The starting design is a nanobody with no reliably predicted position on its target, the death domain of chicken tumor necrosis factor receptor superfamily member 16. All structures and binding changes described here come from computation, not from experiment.

Target: QEEVEKLLSSSAEETWRQLAGELGYKEDLIDCFTREESPARALLADWSAKETATLDALLVALRKIQRGDIAESLYSES

Starting binder: QGQLVESGGGLVQPGGSLRLSCADAGSSFSSFALAWYRQAPGKERELVARIFIDGSTDYADFVKGRFTISRDNAKSTLYLQMNSLKPEDTAMYYCARFDFEGFKFYTYWGQGTRVTVSA

Backbone model:
């Protein structure tokens, strides 16, 4: 489903940016994603290719940026 | 969803070189991590190299500096420069695009291009 993408995109513009920072992306690179139709999807797609990318790592990162509500929503959807 | 199309494979002698290409007609090619994988007859598909949106790269240990992954976003093309080829490199080579959708990780594959390294 597209719920992760929507949750990250539908909140204040900063949520997907905060997530990108927590996942280790630098500001210059984060700005590259703003050119996409869905910056959140582009971020997650690029991140998903990394060896550290797991569902648990995503949930931890969401909690660290104070968006555990998104993490809980995603978990119950699955 | 673009189709990934590989080309550039062929028959080459040990020590030779080939340059593989992968074109993506349908997606935002420049915005995603891409990779090359290979599958030898009777073996599992294995990672060769990855390239990320920032241009950073990651190589399997068996590459040992012989292959170089690169991308040309203006041409929407992924490359694999293969030097010092060995018979062990004989395989189908696939390009891959990574995606994350619906809380799941996805990999999209091309049809493959064959590389044969034989004396």
């Amino acid at each position: 489903q597209e719920e992760v993408e929507k949750l990250l995109s539908s909140s204040a513009e900063e949520t997907w940016r905060q997530l990108a920072g927590e996942l280790g992306y630098k500001e210059d690179l984060i700005d590259c994603f703003t050119r996409e139709e869905s910056p959140a999807r582009a971020l997650l797609a690029d991140w998903s290719a990394k060896e550290t990318a797991t569902l648990d790592a995503l949930l931890v990162a969401l909690r660290k940026i104070q968006r555990g509500d998104i993490a809980e929503s995603l978990y119950s959807e699955s | 969803q673009g189709q990934l199309v590989e080309s550039g494979g062929g028959l080459v002698q040990p020590g030779g070189s080939l340059r593989l290409s992968c074109a993506d007609a349908g997606s935002s090619f420049s915005s995603f991590a891409l990779a090359w994988y290979r599958q030898a007859p009777g073996k599992e598909r294995e990672l060769v190299a990855r390239i990320f949106i920032d241009g950073s790269t990651d190589y399997a240990d068996f590459v040992k500096g012989r292959f170089t992954i690169s991308r040309d976003n203006a041409k929407s093309t992924l490359y694999l420069q293969m030097n010092s080829l060995k018979p062990e490199d004989t395989a189908m080579y696939y390009c891959a695009r990574f995606d994350f959708e619906g809380f799941k990780f996805y990999t999209y594959w091309g049809q493959g291009t064959r590389v044969t390294v034989s004396a």

Residues are numbered sequentially along each chain, not by an antibody scheme. Mutations are always in the binder's loops, CDR1 to CDR3, and each variant is compared with its parent, the best design so far.

## Variant 1

What do Asp54Glu in CDR2 and Phe98Leu and Phe103Leu in CDR3 do together?

Prediction: The variant is expected to bind more weakly. An acid lengthens and two aromatic rings disappear, but neither design has a dependable pose to show which change matters.

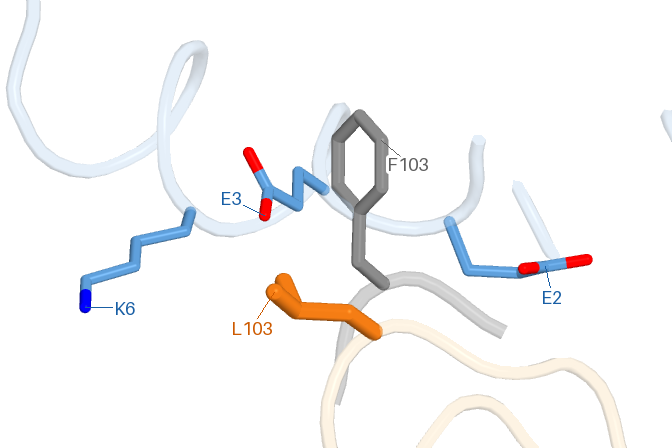
Phe103Leu near target Glu2, Glu3 and Lys6, with the parent overlaid on the new pose, the old side chain gray, the new one orange and target residues blue. Throughout, dashed lines are the polar contacts of just the one model drawn; some don't hold up in repeat predictions, and the text doesn't count them.

## Variant 2

What does Phe52Tyr do in CDR2?

Prediction: The modelled interface deteriorates. The ring gains a hydroxyl, but the binder's placement is too uncertain to say what that group meets.

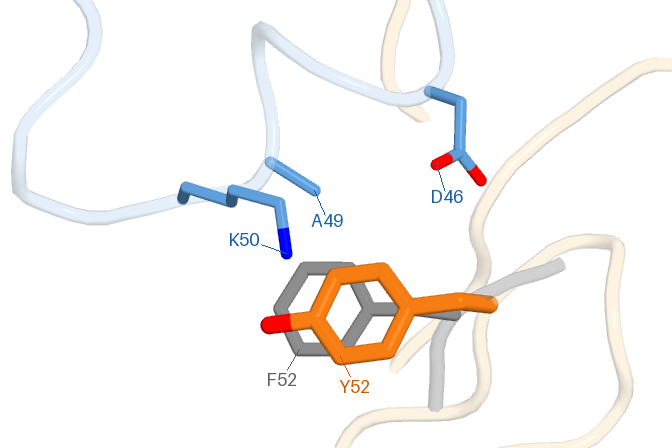
Phe52Tyr with target Asp46, Ala49 and Lys50.

## Variant 3

How does the neighboring Ile53Val fare?

Prediction: Modelled binding weakens. Valine keeps the branched, nonpolar character with one carbon fewer, and no trustworthy contacts explain the loss.

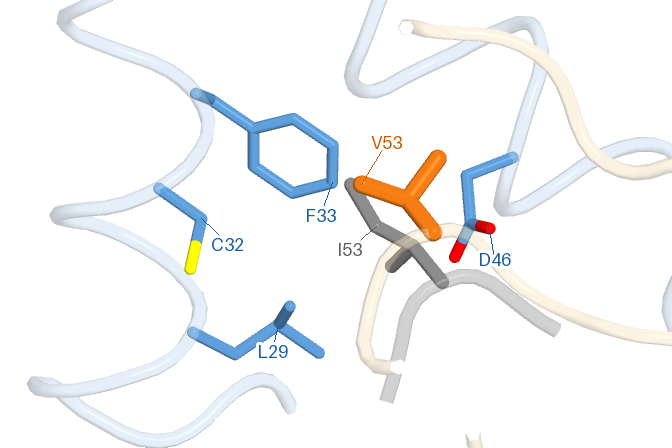
Ile53Val with target Leu29, Cys32, Phe33 and Asp46.

## Variant 4

What follows from Phe105Asn in CDR3?

Prediction: The variant is predicted to bind more weakly. A small polar amide replaces a hydrophobic ring, and the pose remains unresolved.

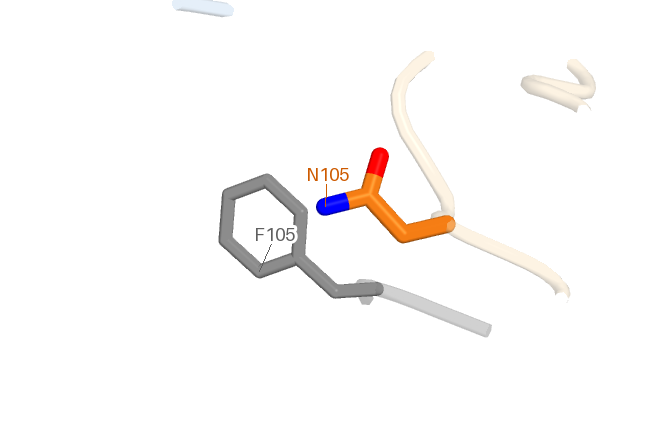
Phe105Asn, parent overlaid on the new pose, with no target residue near enough to draw.

## Variant 5

What does Gly102Asp do in the same loop?

Prediction: The modelled interface deteriorates. Aspartate adds charge and restricts the backbone more than glycine does, though neither effect can be tied to a contact.

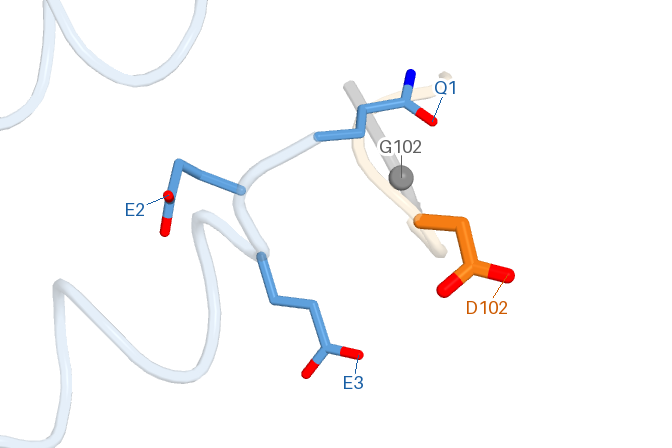
Gly102Asp with target Gln1, Glu2 and Glu3.

## Variant 6

How does CDR2 respond to Phe52Trp?

Prediction: Weaker binding is expected. The larger ring offers more surface, yet the binder still has no well-defined position.

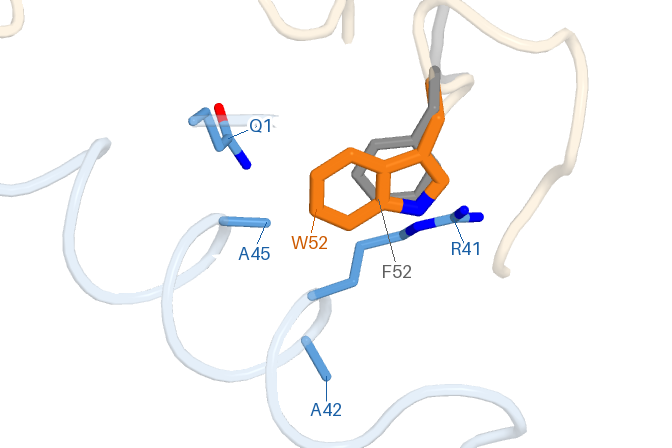
Phe52Trp, parent overlaid on the new pose, with target Gln1, Arg41, Ala42 and Ala45.

## Variant 7

What happens with Ser31Arg, Ile53Lys and Phe103Glu, one in each loop?

Prediction: Computed binding weakens. All three introduce charges, two at the expense of hydrophobic side chains, and the uncertain poses leave the cause open.

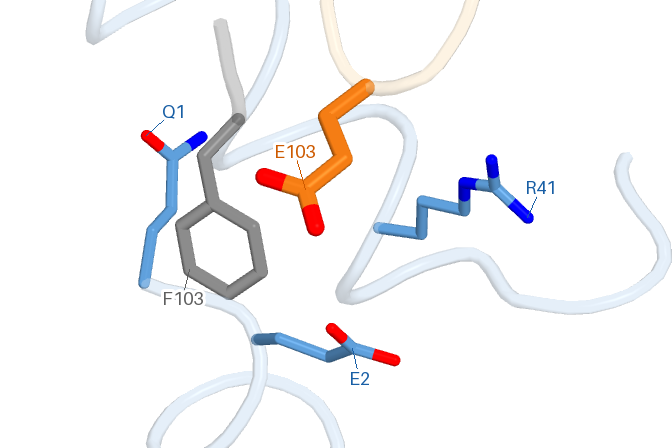
Phe103Glu, parent overlaid on the new pose, with target Gln1, Glu2 and Arg41.

## Variant 8

What does Phe98Trp do at the start of CDR3?

Prediction: This variant is predicted to bind more weakly. The side chain stays aromatic and grows, but its contacts cannot be assigned reliably.

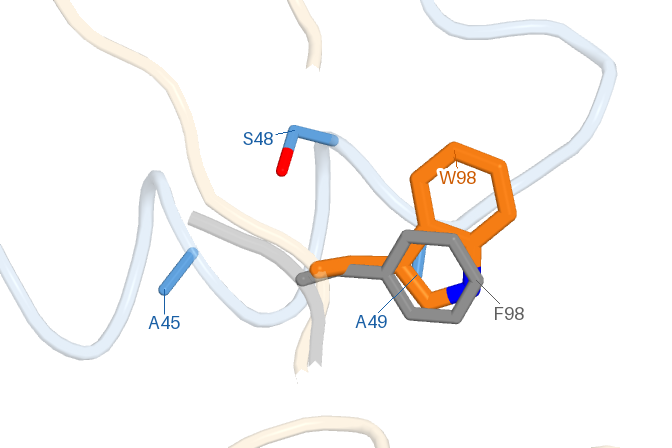
Phe98Trp with target Ala45, Ser48 and Ala49.

## Variant 9

How does Glu101Tyr in CDR3 fare?

Prediction: The modelled interface improves, and this variant becomes the parent. A credible pose emerges, with Tyr101 lying against target Arg41. An aromatic ring can rest along arginine's flat charged group and aliphatic stem, which may suit this spot better than glutamate's charge does.

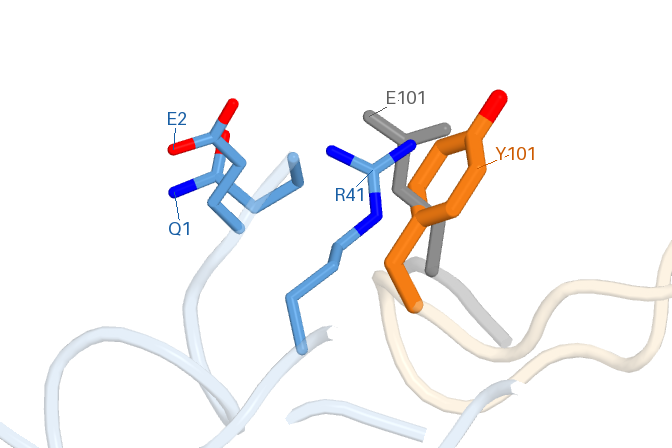
Glu101Tyr with target Gln1, Glu2 and Arg41.

## Variant 10

What do Ser31Gly in CDR1 and Phe52Tyr and Asp54Gly in CDR2 do together?

Prediction: The variant is predicted to bind more tightly, and all three mutations carry forward. Where Ser31 hydrogen-bonds to target Glu36, Gly31 uses its backbone to bond to target Arg41. Tyr52 keeps phenylalanine's contacts with target Asp46, Ala49 and Lys50. Asp54 rests against target Leu29, whereas Gly54 only grazes it and target Cys32.

Elsewhere, binder Ile53 shifts from target Leu29 to Ala42. Target Arg41 gains binder Phe32 as a neighbor, but loses its salt bridge to Asp99 and its packing with Tyr101. The glycines may let the loops resettle, although no single mutation can be credited. Phe52Tyr alone is unfavorable in the starting design.

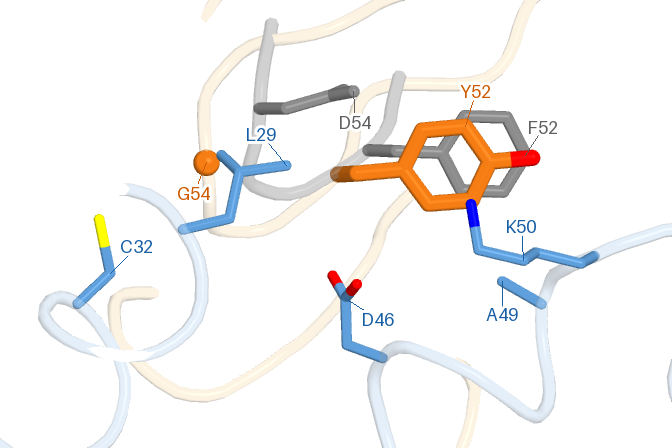
Phe52Tyr and Asp54Gly with target Leu29, Cys32, Asp46, Ala49 and Lys50.

## Variant 11

What does Phe105Pro do in CDR3?

Prediction: The modelled interface deteriorates sharply. Phe105 covers target Trp47, Ser48, Ala53 and Thr54, where a helix runs into a loop, while proline just brushes Ser48. The change spreads: binder Phe32 leaves target Arg41 and Ala45, and Phe100 moves from target Ser48 to Val4 and Ala45. Although Asp99 regains its salt bridge to target Arg41, this wider rearrangement may contribute to the loss.

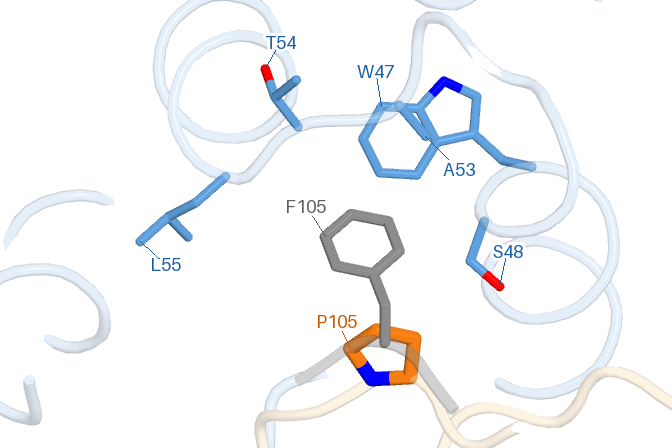
Phe105Pro with target Trp47, Ser48, Ala53, Thr54 and Leu55.

## Variant 12

What follows from Ala33Tyr, Tyr52Phe and Gly102Ile, spread across the three loops?

Prediction: Much weaker binding is expected, and the pose becomes uncertain. In the parent, Ala33 sits just within reach of target Ala45, Asp46 and Ala49, Tyr52 lies alongside the same helix, and Gly102 shares a backbone hydrogen bond with target Gln1. Tyrosine may be too bulky at 33, or isoleucine may strain the loop at 102, but the effects cannot be separated.

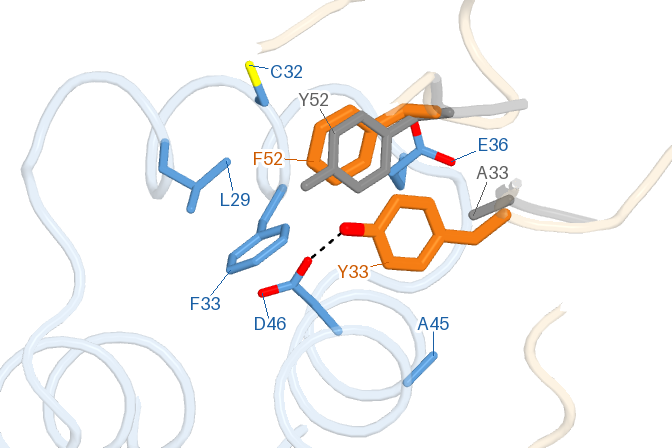
Tyr52Phe and Ala33Tyr, parent overlaid on the new pose, with target Leu29, Cys32, Phe33, Glu36, Ala45 and Asp46.

## Variant 13

How does CDR1 respond to Phe32Thr?

Prediction: The modelled interface improves, making this the new parent. Phe32 leans on target Arg41 and Ala45, whereas Thr32 meets target Ala42 and Asp46. Binder Ala33 now nestles against Asp46 and bonds to it through its backbone, and the Gly31 backbone bond switches from target Arg41 to Glu36.

Ile53 loses contact with target Ala42, as does Phe100 with target Ser48. The smaller side chain plausibly lets the CDR1 backbone approach the target's acidic groups, which are good hydrogen-bond acceptors.

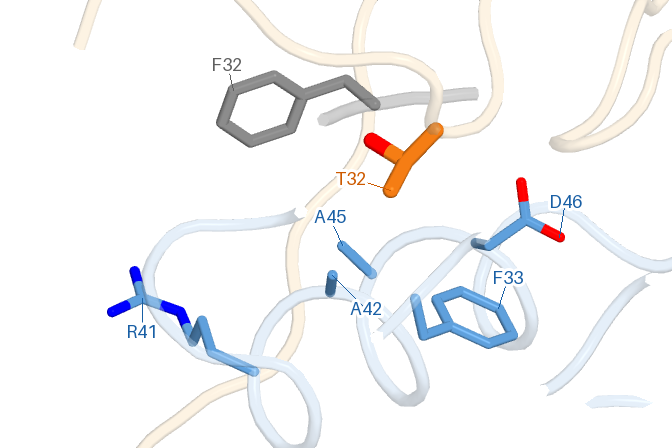
Phe32Thr with target Phe33, Arg41, Ala42, Ala45 and Asp46.

## Variant 14

What does Phe105Pro do with Thr32 in place?

Prediction: Modelled binding is essentially unchanged, and the parent keeps Phe105. Proline again trades packing against target Trp47, Ser48, Ala53 and Thr54 for a light touch on Ser48. This time, however, binder residue 32 keeps its contacts and adds one with target Phe33. A better-seated CDR1 may explain why the same mutation costs so much less than in variant 11.

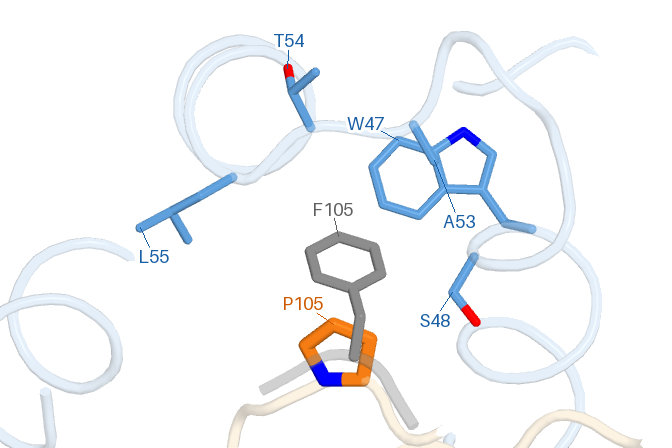
Phe105Pro with target Trp47, Ser48, Ala53, Thr54 and Leu55.

## Variant 15

What happens with Thr32Arg in CDR1 plus Arg50Leu and Ile53Arg in CDR2?

Prediction: The variant is predicted to bind far more weakly and has no dependable pose. In the parent, Thr32 sits against target Ala42 and Asp46, and Arg50 hydrogen-bonds to the backbone of target Ala49. Ile53 fits against target Cys32, Phe33 and Asp46, with a backbone bond to the last. Leucine cannot make Arg50's bond, and long, charged arginines may fit the other two sites poorly.

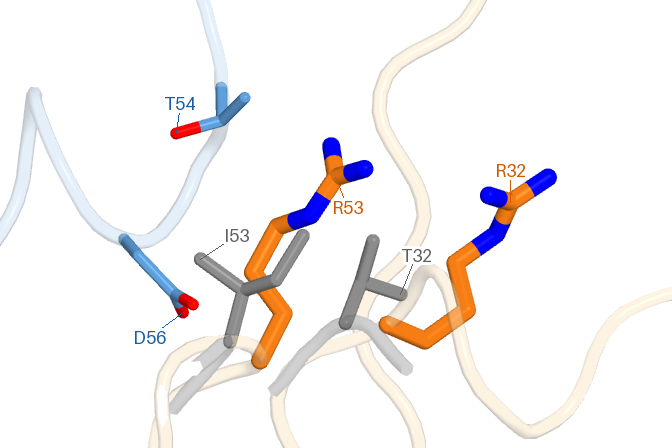
Ile53Arg and Thr32Arg, parent overlaid on the new pose, with target Thr54 and Asp56.

## Variant 16

How does Phe105Arg fare in CDR3?

Prediction: The modelled interface deteriorates. Arginine touches target Ser48 and hydrogen-bonds to its backbone, but gives up target Trp47, Ala53 and Thr54. Phe100 and Phe103 pick up target Ser48 and Gln1 respectively, while Tyr52 loses target Ala49 and Tyr101 loses target Arg41. Since this parent tolerates proline at 105, the cost may lie in accommodating a long, charged side chain more than in losing the ring.

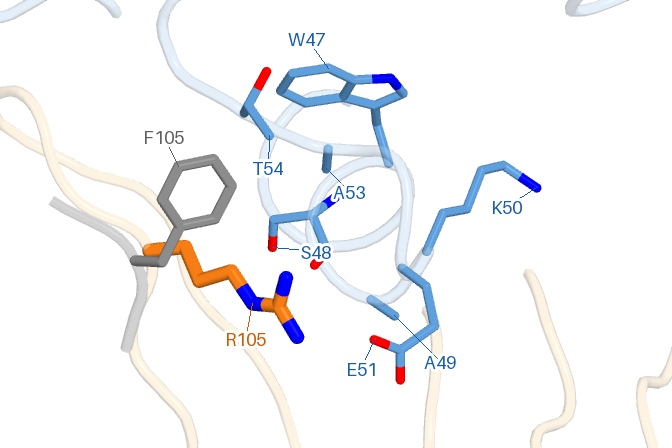
Phe105Arg with target Trp47, Ser48, Ala49, Lys50, Glu51, Ala53 and Thr54.

## Variant 17

What do Tyr52Gln in CDR2 and Phe100Leu and Tyr101Asp in CDR3 do together?

Prediction: Computed binding is much weaker, with no clear placement left. Three rings leave the interface: Tyr52 from target Asp46, Ala49 and Lys50, Phe100 from target Leu44 and Leu58, and Tyr101 from target Arg41. Lost packing is a likely cause, though each ring's share is unknown.

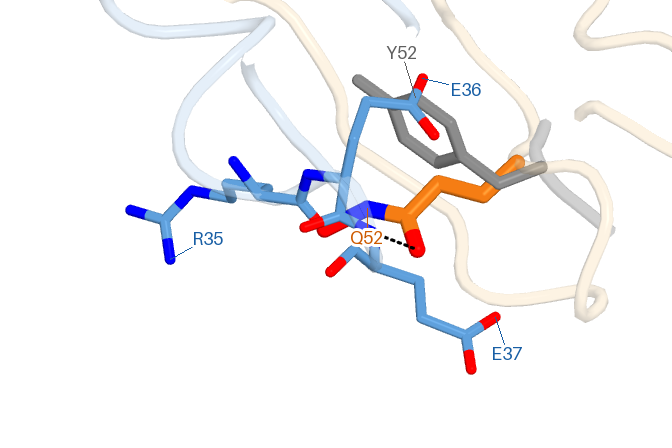
Tyr52Gln, parent overlaid on the new pose, with target Arg35, Glu36 and Glu37.

## Variant 18

What does Ala33Arg do in CDR1?

Prediction: The modelled interface deteriorates severely, and the pose is no longer reliable. Ala33 lies against target Asp46 and bonds to it through the backbone. Arginine might seem a natural partner for that acid, but such a close approach probably leaves no room for it. The tyrosine at 33 in variant 12 fits the same reading.

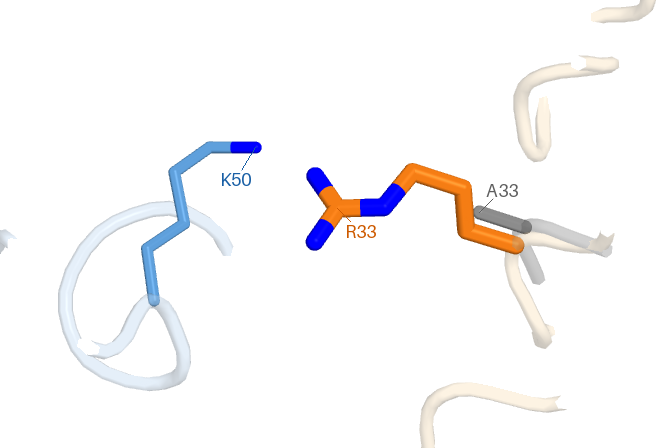
Ala33Arg, parent overlaid on the new pose, with target Lys50.

## Variant 19

What follows from Thr32Phe, Tyr52Pro and Phe103Leu, one in each loop?

Prediction: The variant is predicted to bind far more weakly, and its position becomes uncertain. Thr32Phe reverses a favorable mutation beside target Ala42 and Asp46. Proline removes the ring lying on target Asp46, Ala49 and Lys50 and may distort CDR2, while leucine replaces the ring that meets target Leu55 and Leu74. Any of the three could contribute.

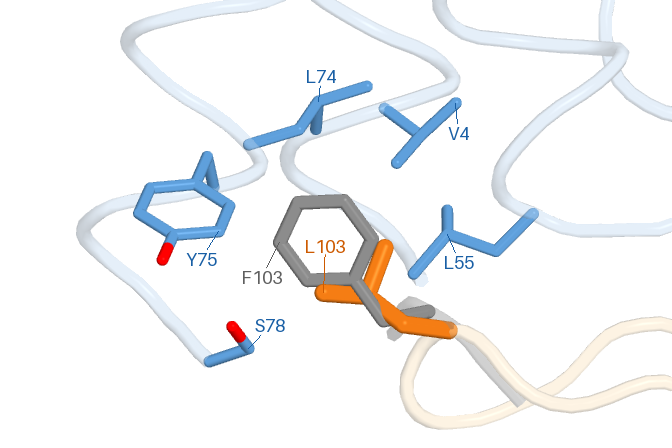
Phe103Leu with target Val4, Leu55, Leu74, Tyr75 and Ser78.

## What this target wants

The best design overall is variant 13, which carries Ser31Gly, Phe32Thr, Phe52Tyr, Asp54Gly and Glu101Tyr. It is predicted to bind far more tightly than the starting design, with moderate confidence in the modelled interface.

Final binder: QGQLVESGGGLVQPGGSLRLSCADAGSSFSGTALAWYRQAPGKERELVARIYIGGSTDYADFVKGRFTISRDNAKSTLYLQMNSLKPEDTAMYYCARFDFYGFKFYTYWGQGTRVTVSA

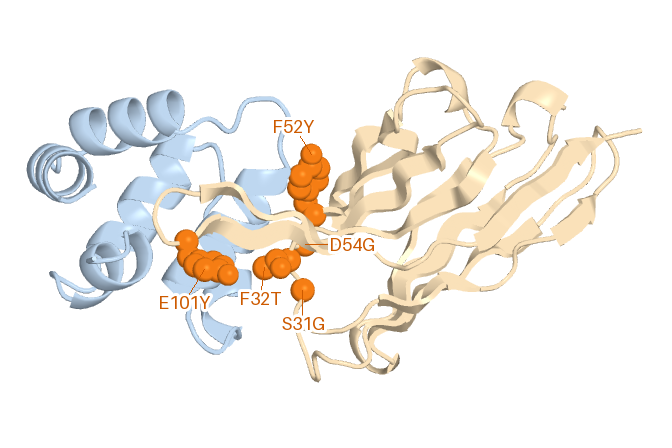
The final complex, with the target pale blue, the binder pale orange and side chains that differ from the start as orange spheres.

The predictions favor a compact CDR1. Gly31, Thr32 and Ala33 appear to bring the binder's backbone within hydrogen-bonding reach of target Glu36 and Asp46. In CDR2, the favored arrangement has Arg50 donating a hydrogen bond to the backbone of target Ala49, an aromatic Tyr52 over target Asp46, Ala49 and Lys50, and a hydrophobic Ile53 against target Cys32 and Phe33. Much of the CDR2 evidence comes from combined mutations.

In CDR3, the predictions favor aromatic side chains: Phe98 on target Ala49, Phe100 on target Leu44 and Leu58, and Phe103 on target Leu55 and Leu74. In the final model, target Arg41 again has both the ring of Tyr101 and a salt bridge from Asp99. Phe105 covers the patch around target Trp47, although proline does about as well once Thr32 is present.

The predictions argue against bulk at binder positions 32 and 33, arginine at 105, and removing several interface rings at once. Even beside the acidic target Asp46, they favor a small side chain and a close backbone fit over a large residue of opposite charge.